Interviewer: The target is the glycine cleavage system H protein from Synechococcus sp., and the binder is a nanobody.
Target sequence: MALTFPAELRYADSHEYAGPSDEGIKVGISAFAVDQLGDIVFVELPEVGASIEKGSSFGTVESVKAVEEMYAPVSGTVVAANQAVIDTPELLQNDPYQEGWLLKITPADPSQMEQLMDATSYSAKVEGGS
Starting binder sequence, numbered straight along the chain: QVQLVESGGGLVQAGGSLRLSCTASGYISNFLIMAWYRQAPGKERELVAAIYLSGRTHYADSVKGRFTISRDNTKNTVSLQMDSLKPEDTAVYYCNALYFDDGESPPDFFWGQGTQVTVSS

The predicted pose of the binder on its target:
Amino acid sequence: MALTFPAELRYADSHEYAGPSDEGIKVGISAFAVDQLGDIVFVELPEVGASIEKGSSFGTVESVKAVEEMYAPVSGTVVAANQAVIDTPELLQNDPYQEGWLLKITPADPSQMEQLMDATSYSAKVEGGS
Amino acid sequence: QVQLVESGGGLVQAGGSLRLSCTASGYISNFLIMAWYRQAPGKERELVAAIYLSGRTHYADSVKGRFTISRDNTKNTVSLQMDSLKPEDTAVYYCNALYFDDGESPPDFFWGQGTQVTVSS
């Protein structure tokens, strides 16, 4: 069935998203990225208090097929990292948006949100590229 | 259109206190994040403190324990209580508000014009 891309999120070319949450900007990977990875077995995330820089790796995701770096969609300071996903990577695989969020950050430069794609543009990109 | 208006800046002696206030005008309310940034001459703008719609806060290490951010969502106002001020806190302080509109367009962010804070030794 077709992959979903929540309209409230914004998406990077490298398939990470940023969007609203109760504690700042929620960061994760899109359903397209999860679909490309397959069975996810391991997730590494930065510690609370770490700084992440737009376009630089913030962590890794490992599947039975591959190990991929995840890139920060915007710069900020980590205020939460999802320990549930670290303990149980299947949460990311099953629902990358609700239970499978990865980080919550306070943005260092809120204008970077303007550089991300909306759901319509992102959906067109990943459908057109397949 | 949304306008952010800061007030409360000025000149204060080291060890003193100031309270900055910022009110967002316009029809937008429930900003996800309201925040204070500052920029000293010759330096990059840096986050000082942020407060989320939930009430949770975040502070830069350099101000933790001395500054307190709060917001009044009924007045669309964010405040920064600055205690134990140091000469290093001298900067233009900018109010910022970030709004997500359910994904129809890029998230909106708004800056105030800035208010000068000068801490004399």
The structures and the binding effects discussed here are computed estimates, and no experiment has tested them. The starting design is the first baseline, and a design that beats the baseline replaces it. What does D to K at position 102, in CDR3, do?

Designer: This swap is predicted to leave binding about unchanged, so the baseline stays. D102 only grazes the target's A7 and E8, and K102 has no lasting contact. The side chain probably sits too far out for its charge to matter much. A few contacts elsewhere also drop out, including those of the binder's I33 and F100 with the target's I25.

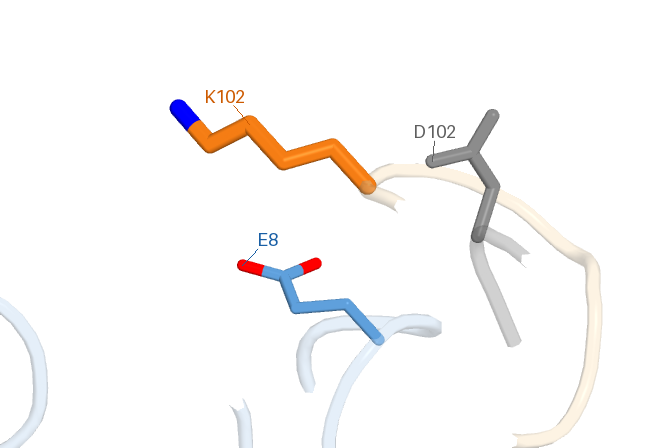
D to K at position 102, with the old side chain in gray, the new one in orange and the target's E8 in blue. The close-ups each come from a single predicted structure, whose polar contacts are dashed; the discussion ignores those that don't recur across predictions.

Interviewer: The next design pairs L to S at position 32, in CDR1, with S to G at position 105, in CDR3. How does it fare?

Designer: Together, the two swaps are predicted to improve binding, and both carry forward. L32 packs against the target's P20, and S32 makes only slight contact there. At 105, the backbone hydrogen bond to the target's R10 remains and another to D118 appears. Since the backbone does the work at 105, losing serine's side chain probably costs little. Which swap brings the gain can't be told from this pair.

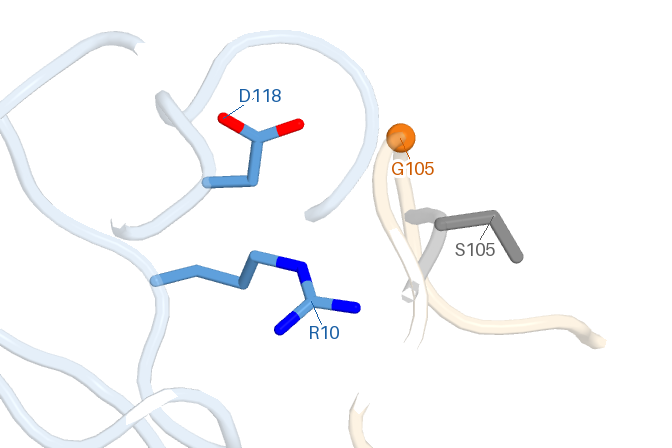
S to G at position 105, near the target's R10 and D118.

Interviewer: Now three swaps: R to T at position 56 in CDR2, and P to W at position 107 and F to I at position 109 in CDR3.

Designer: Binding is predicted to stay about the same, so none is kept. R56 forms a salt bridge with the target's E23, which T56 replaces with a hydrogen bond. W107 gives up R10 but reaches A18, G19 and P20 while keeping M113. I109 leaves S111 for P110 and M113. Gains and losses may simply offset each other.

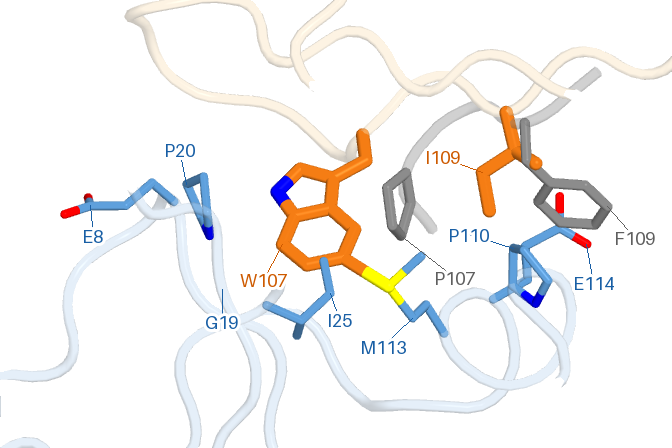
P to W at position 107 and F to I at position 109, beside the target's E8, G19, P20, I25, P110, M113 and E114.

Interviewer: What about D to N at position 108, a CDR3 swap that removes a negative charge?

Designer: On its own, it is predicted to improve binding, and N108 joins the baseline. The contacts don't say why: neither D108 nor N108 holds on to any target residue, and the one listed change is a loss, I33's packing on the target's I25.

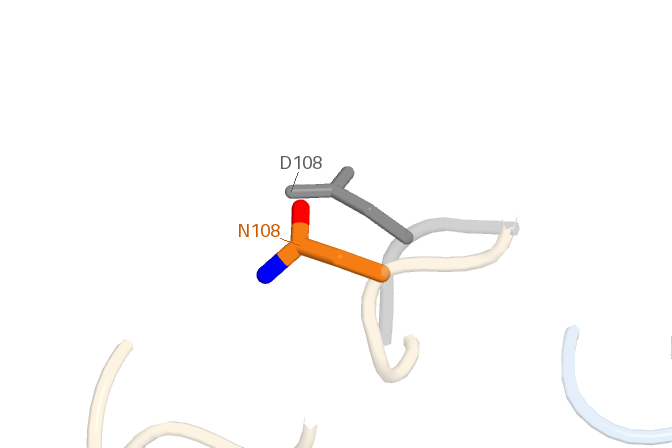
D to N at position 108, with no target residue close enough to be drawn.

Interviewer: Three CDR3 swaps come next: D to R at position 101, E to Y at position 104 and P to D at position 106.

Designer: That design is predicted to impair binding severely. D101 has a salt bridge with the target's R10, and R101 has no steady contact. D106 forms a new salt bridge with R10, while Y104 merely brushes A7 and E8. One likely problem is that R101 carries the same positive charge as R10, although the three swaps can't be separated.

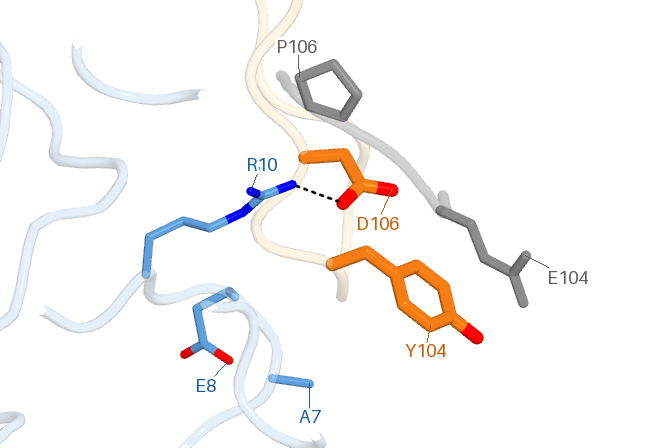
E to Y at position 104 and P to D at position 106, near the target's A7, E8 and R10, with the old binder laid onto the new pose.

Interviewer: Suppose two side chains are trimmed to alanine: I to A at position 33 in CDR1 and Y to A at position 52 in CDR2.

Designer: The pair is predicted to impair binding badly. In the baseline, I33 packs on the target's G24 and P107, while Y52 packs on E23 and G24 and hydrogen-bonds to T106. The model finds no dependable placement for the altered binder, so there are no new contacts to compare. Alanine is too small to replace either side chain, which probably contributes.

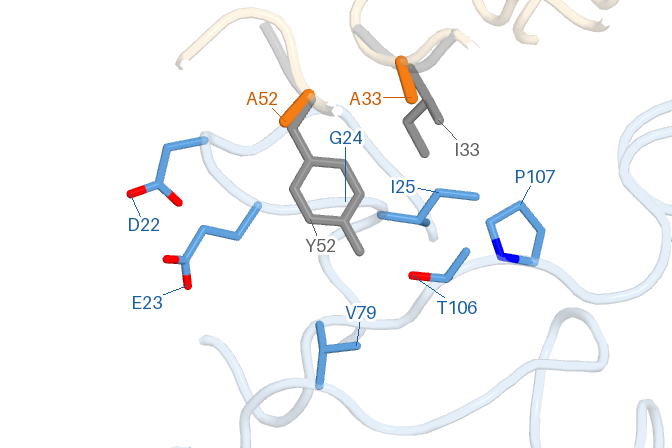
I to A at position 33 and Y to A at position 52, laid onto the earlier pose, near the target's D22, E23, G24, I25, V79, T106 and P107.

Interviewer: F to Y at position 100, in CDR3, adds just one hydroxyl. Does that matter?

Designer: A great deal: this single swap is predicted to impair binding strongly. F100 packs on the target's G19, P20 and I25, a largely nonpolar patch. With Y100, the model no longer settles on a trustworthy pose. The likely reason is that the added hydroxyl is poorly suited to that patch.

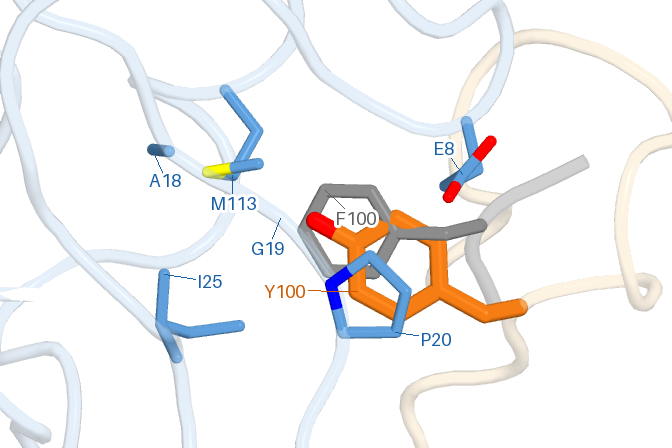
F to Y at position 100, near the target's E8, A18, G19, P20, I25 and M113.

Interviewer: Two leucines now: S to L at position 32, restoring the starting residue, and P to L at position 107.

Designer: This combination is predicted to impair binding sharply, so S32 and P107 stay. L32 regains its packing on the target's P20. L107 loses R10, keeps M113 and adds G19 and P20. Meanwhile, F100 loses G19 and I25. The leucines themselves look well placed, so the contacts don't really explain the size of the drop.

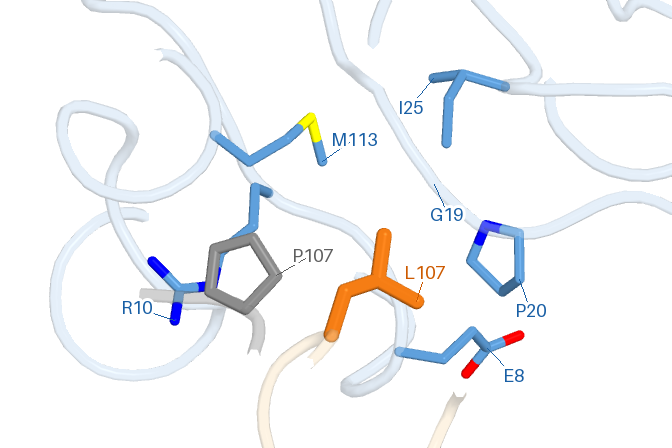
P to L at position 107, near the target's E8, R10, G19, P20, I25 and M113.

Interviewer: And R to N at position 56, F to N at position 100 and G to R at position 105?

Designer: Binding is predicted to be plainly impaired, though less than in the previous design. N56 keeps a hydrogen bond to the target's E23 but not the salt bridge. N100 retains only P20, and R105 loses the backbone hydrogen bonds to R10 and D118. Asparagine is smaller and more polar than phenylalanine, a probable handicap at 100, but the swaps come as a set.

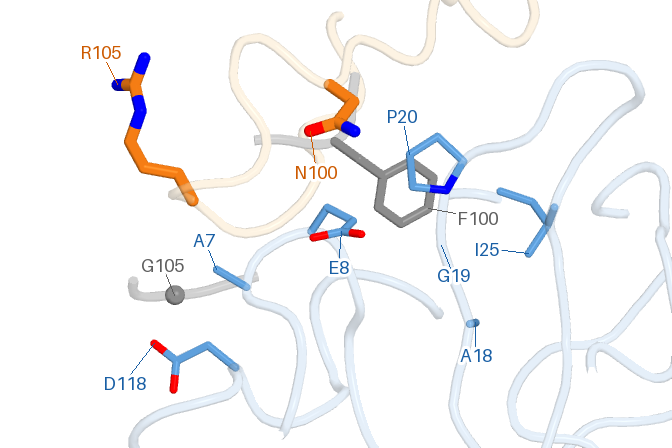
F to N at position 100 and G to R at position 105, near the target's A7, E8, A18, G19, P20, I25 and D118.

Interviewer: The next set is Y to N at position 52, R to K at position 56 and E to D at position 104. Two of those keep their charge.

Designer: Even so, the set is predicted to impair binding severely, and the model offers no reliable pose. The baseline's Y52 packs on the target's E23 and G24 and bonds to T106, R56 pairs with E23, and E104 sits near the like-charged D118. N52 lacks the aromatic ring, which may hurt, but no swap is isolated here.

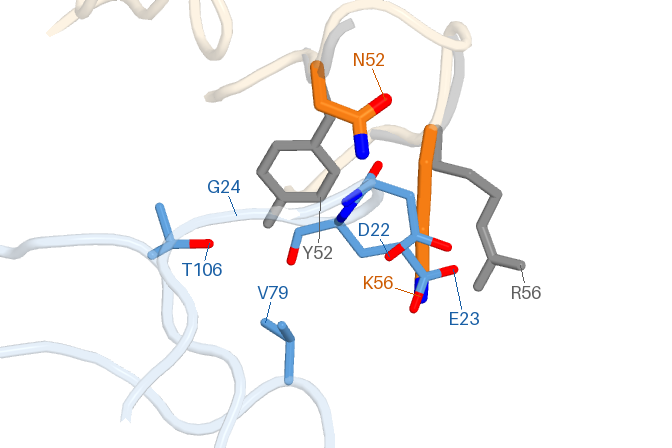
Y to N at position 52 and R to K at position 56, laid onto the earlier pose, near the target's D22, E23, G24, V79 and T106.

Interviewer: What if F to Y at position 100 returns, with P to S at position 107 and F to Y at position 109?

Designer: This trio is predicted to impair binding heavily, and the binder shifts on the target. Y100 and S107 each pack only on P20, where F100 also had G19 and I25, and P107 had R10 and M113. Y109 trades S111 and E114 for P110 and M113. Tyrosine at 100 is already harmful alone in the predictions, so the added hydroxyl probably hurts here too. The other two swaps' shares are unknown.

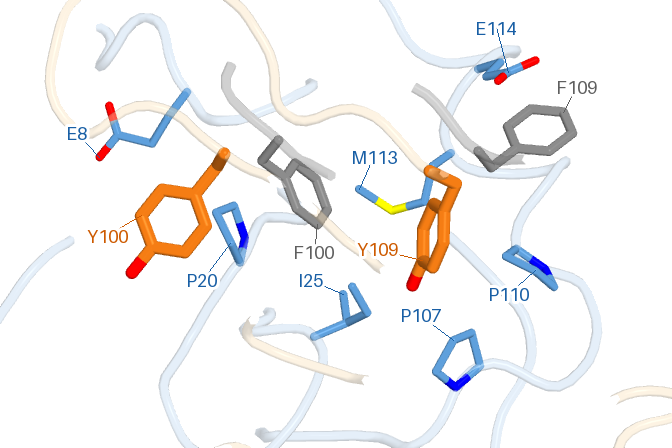
F to Y at positions 100 and 109, near the target's E8, P20, I25, P107, P110, M113 and E114.

Interviewer: Leucine returns at 32 and 107, S to L and P to L, this time with I to M at position 33.

Designer: The trio is predicted to improve binding by a wide margin, and all three swaps carry forward. L32 packs on the target's P20, and M33 keeps P107 but drops G24. The pose shifts, and L107 now packs on G19, P20, I25 and M113, with backbone hydrogen bonds to E8 and R10. The same leucines without M33 impair binding, so methionine makes the difference in this setting. Its more flexible side chain may help the new pose fit, but M33 alone is untested.

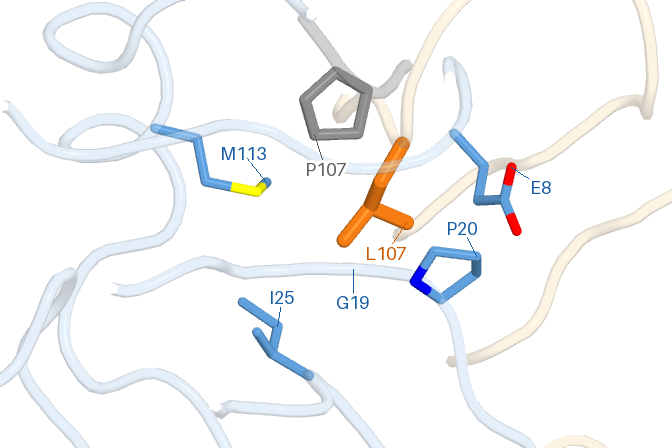
P to L at position 107, near the target's E8, G19, P20, I25 and M113, with the old binder laid onto the new pose.

Interviewer: From that baseline, consider R to Y at position 56 and L to W at position 107.

Designer: The two are predicted to impair binding severely. Y56 packs on the target's V79 and loses the salt bridge with E23, since tyrosine lacks arginine's positive charge. W107 still packs on G19, P20 and M113, but loses I25 and both backbone hydrogen bonds. The neighboring L98 also lets go of G24 and I25. Either swap could be the main cause.

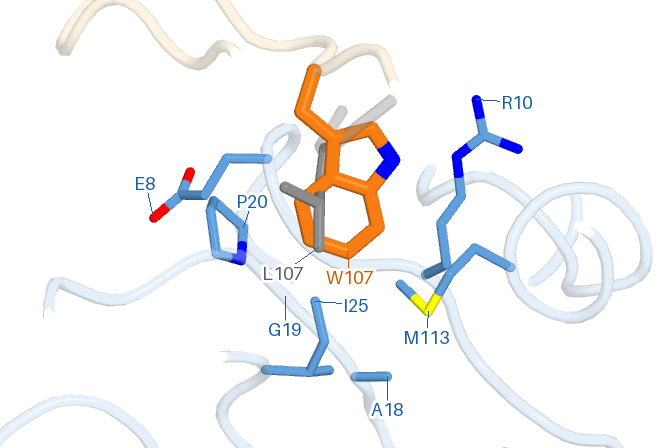
L to W at position 107, near the target's E8, R10, A18, G19, P20, I25 and M113.

Interviewer: Y to F at position 52 and F to H at position 100 both keep a ring. Is that enough?

Designer: Not by these predictions: the pair is predicted to impair binding strongly. F52 still packs on the target's E23 and G24, but without a hydroxyl it can't keep the hydrogen bond to T106. H100 touches the same E8 and P20 as F100 does, so any cost there may come from its greater polarity.

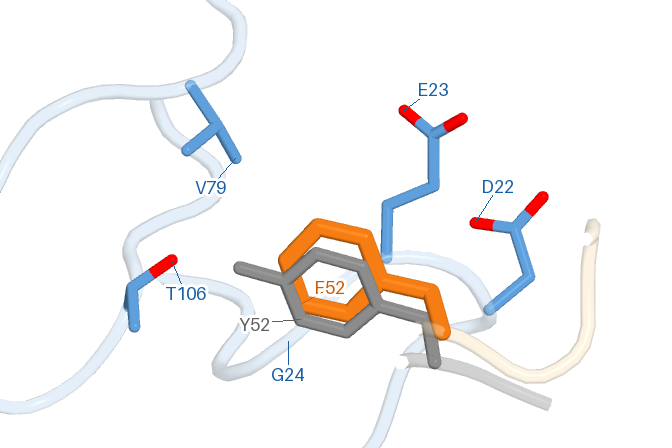
Y to F at position 52, near the target's D22, E23, G24, V79 and T106.

Interviewer: L to W at position 32 offers a much larger side chain. What happens?

Designer: Alone, this swap is predicted to impair binding severely, despite adding contacts. W32 keeps P20, reaches the target's S21, G24 and I25, and bonds to the backbone of S21. But L98 loses G24 and I25, perhaps because the bulky tryptophan crowds it out.

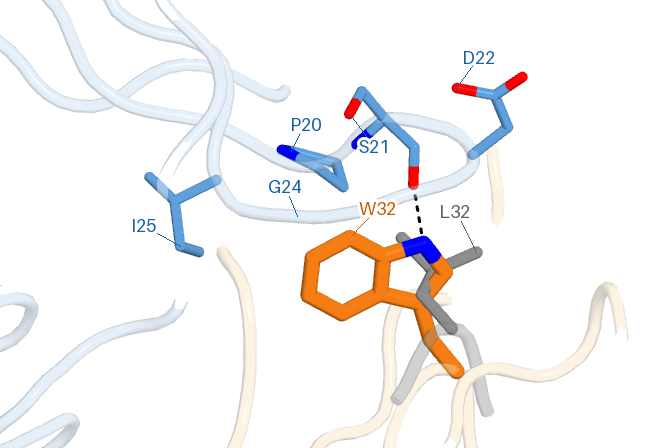
L to W at position 32, near the target's P20, S21, D22, G24 and I25.

Interviewer: How about a charge at the other leucine, L to R at position 107?

Designer: That single swap is predicted to impair binding drastically. L107's packing and backbone hydrogen bonds disappear, leaving R107 in slight contact with the target's R10. Two positive charges repel, which probably makes arginine a poor fit here.

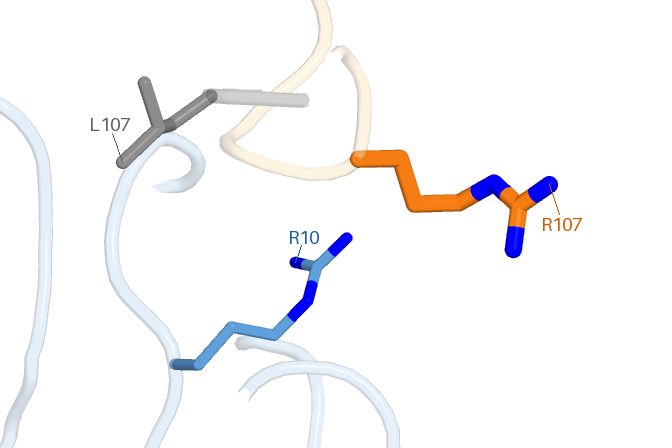
L to R at position 107, near the target's R10, with the old binder laid onto the new pose.

Interviewer: Back in CDR2, S to Q at position 54 and R to Y at position 56?

Designer: The pair is predicted to impair binding severely. S54 makes only light contact with the target's D22 and E23, and Q54 keeps just the touch on D22. Y56 grazes E23 where R56 forms a salt bridge, and that lost charge pairing is a likely part of the cost.

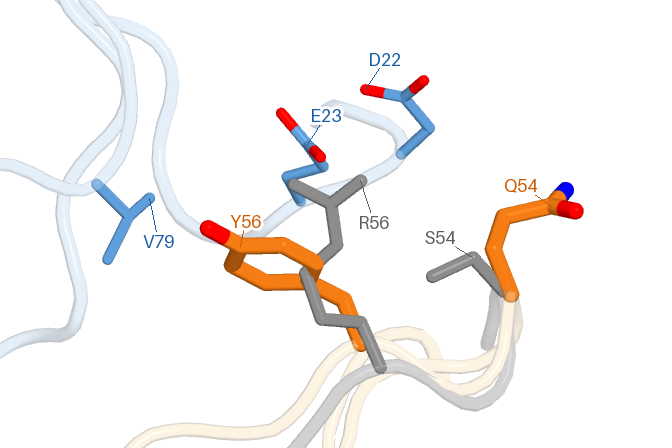
S to Q at position 54 and R to Y at position 56, near the target's D22, E23 and V79.

Interviewer: And Y to D at position 52, P to G at position 106 and N to I at position 108?

Designer: These three are predicted to impair binding severely, and the model reaches no dependable pose. They put at risk Y52's contacts with the target's E23, G24 and T106, and P106's packing on E8 and R10. D52 would also bring a negative charge close to E23, a probable clash of charges, though the swaps aren't separated.

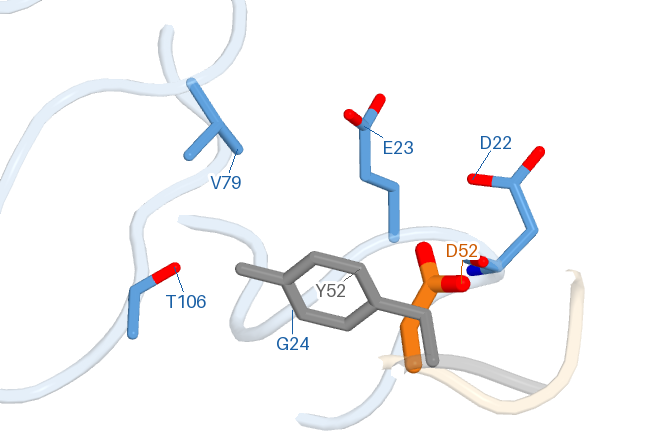
Y to D at position 52, near the target's D22, E23, G24, V79 and T106.

Interviewer: Which design stands as the overall best?

Designer: The one with L32, M33 and L107, which also carries G105 and N108. It differs from the start at four positions, 33, 105, 107 and 108, because L32 is back to the original residue. It is predicted to bind far better than the start.
Best design sequence: QVQLVESGGGLVQAGGSLRLSCTASGYISNFLMMAWYRQAPGKERELVAAIYLSGRTHYADSVKGRFTISRDNTKNTVSLQMDSLKPEDTAVYYCNALYFDDGEGPLNFFWGQGTQVTVSS

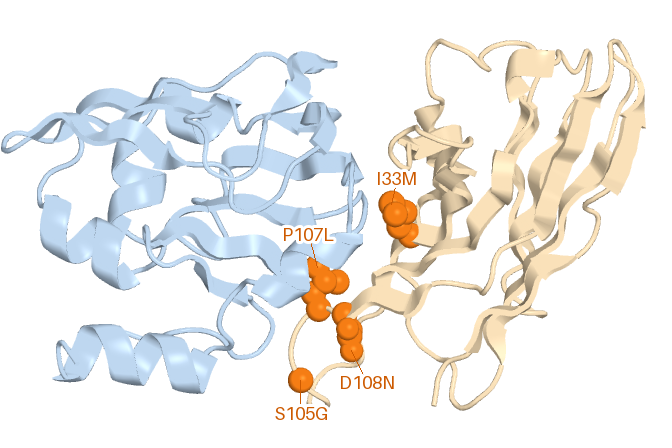
The whole complex, with the target in pale blue, the binder in pale orange and the side chains that differ from the start as orange spheres.

Interviewer: So what does this target want from a binder?

Designer: The predictions favor a nonpolar CDR3 core against the target's G19, P20, I25 and M113. Position 100 wants phenylalanine: tyrosine fails alone, and asparagine and histidine fail in company. Leucine suits 107 when methionine is at 33, but not with isoleucine there, and arginine at 107 is harmful by itself. At 32, leucine fits the best design, while tryptophan is too much.

In CDR2, keep Y52, which offers both a ring and a hydrogen bond to T106. All four replacements fail, though always alongside other swaps. R56 suits the acidic E23. Threonine there is tolerated in one mixed design, but tyrosine appears in two poor ones.

Around the target's R10, avoid adding positive charge. Glycine at 105 and asparagine at 108 are favored, the latter for reasons the contacts don't show. Above all, judge swaps together: the same leucines fail or succeed depending on residue 33, and extra contacts alone don't guarantee a better prediction.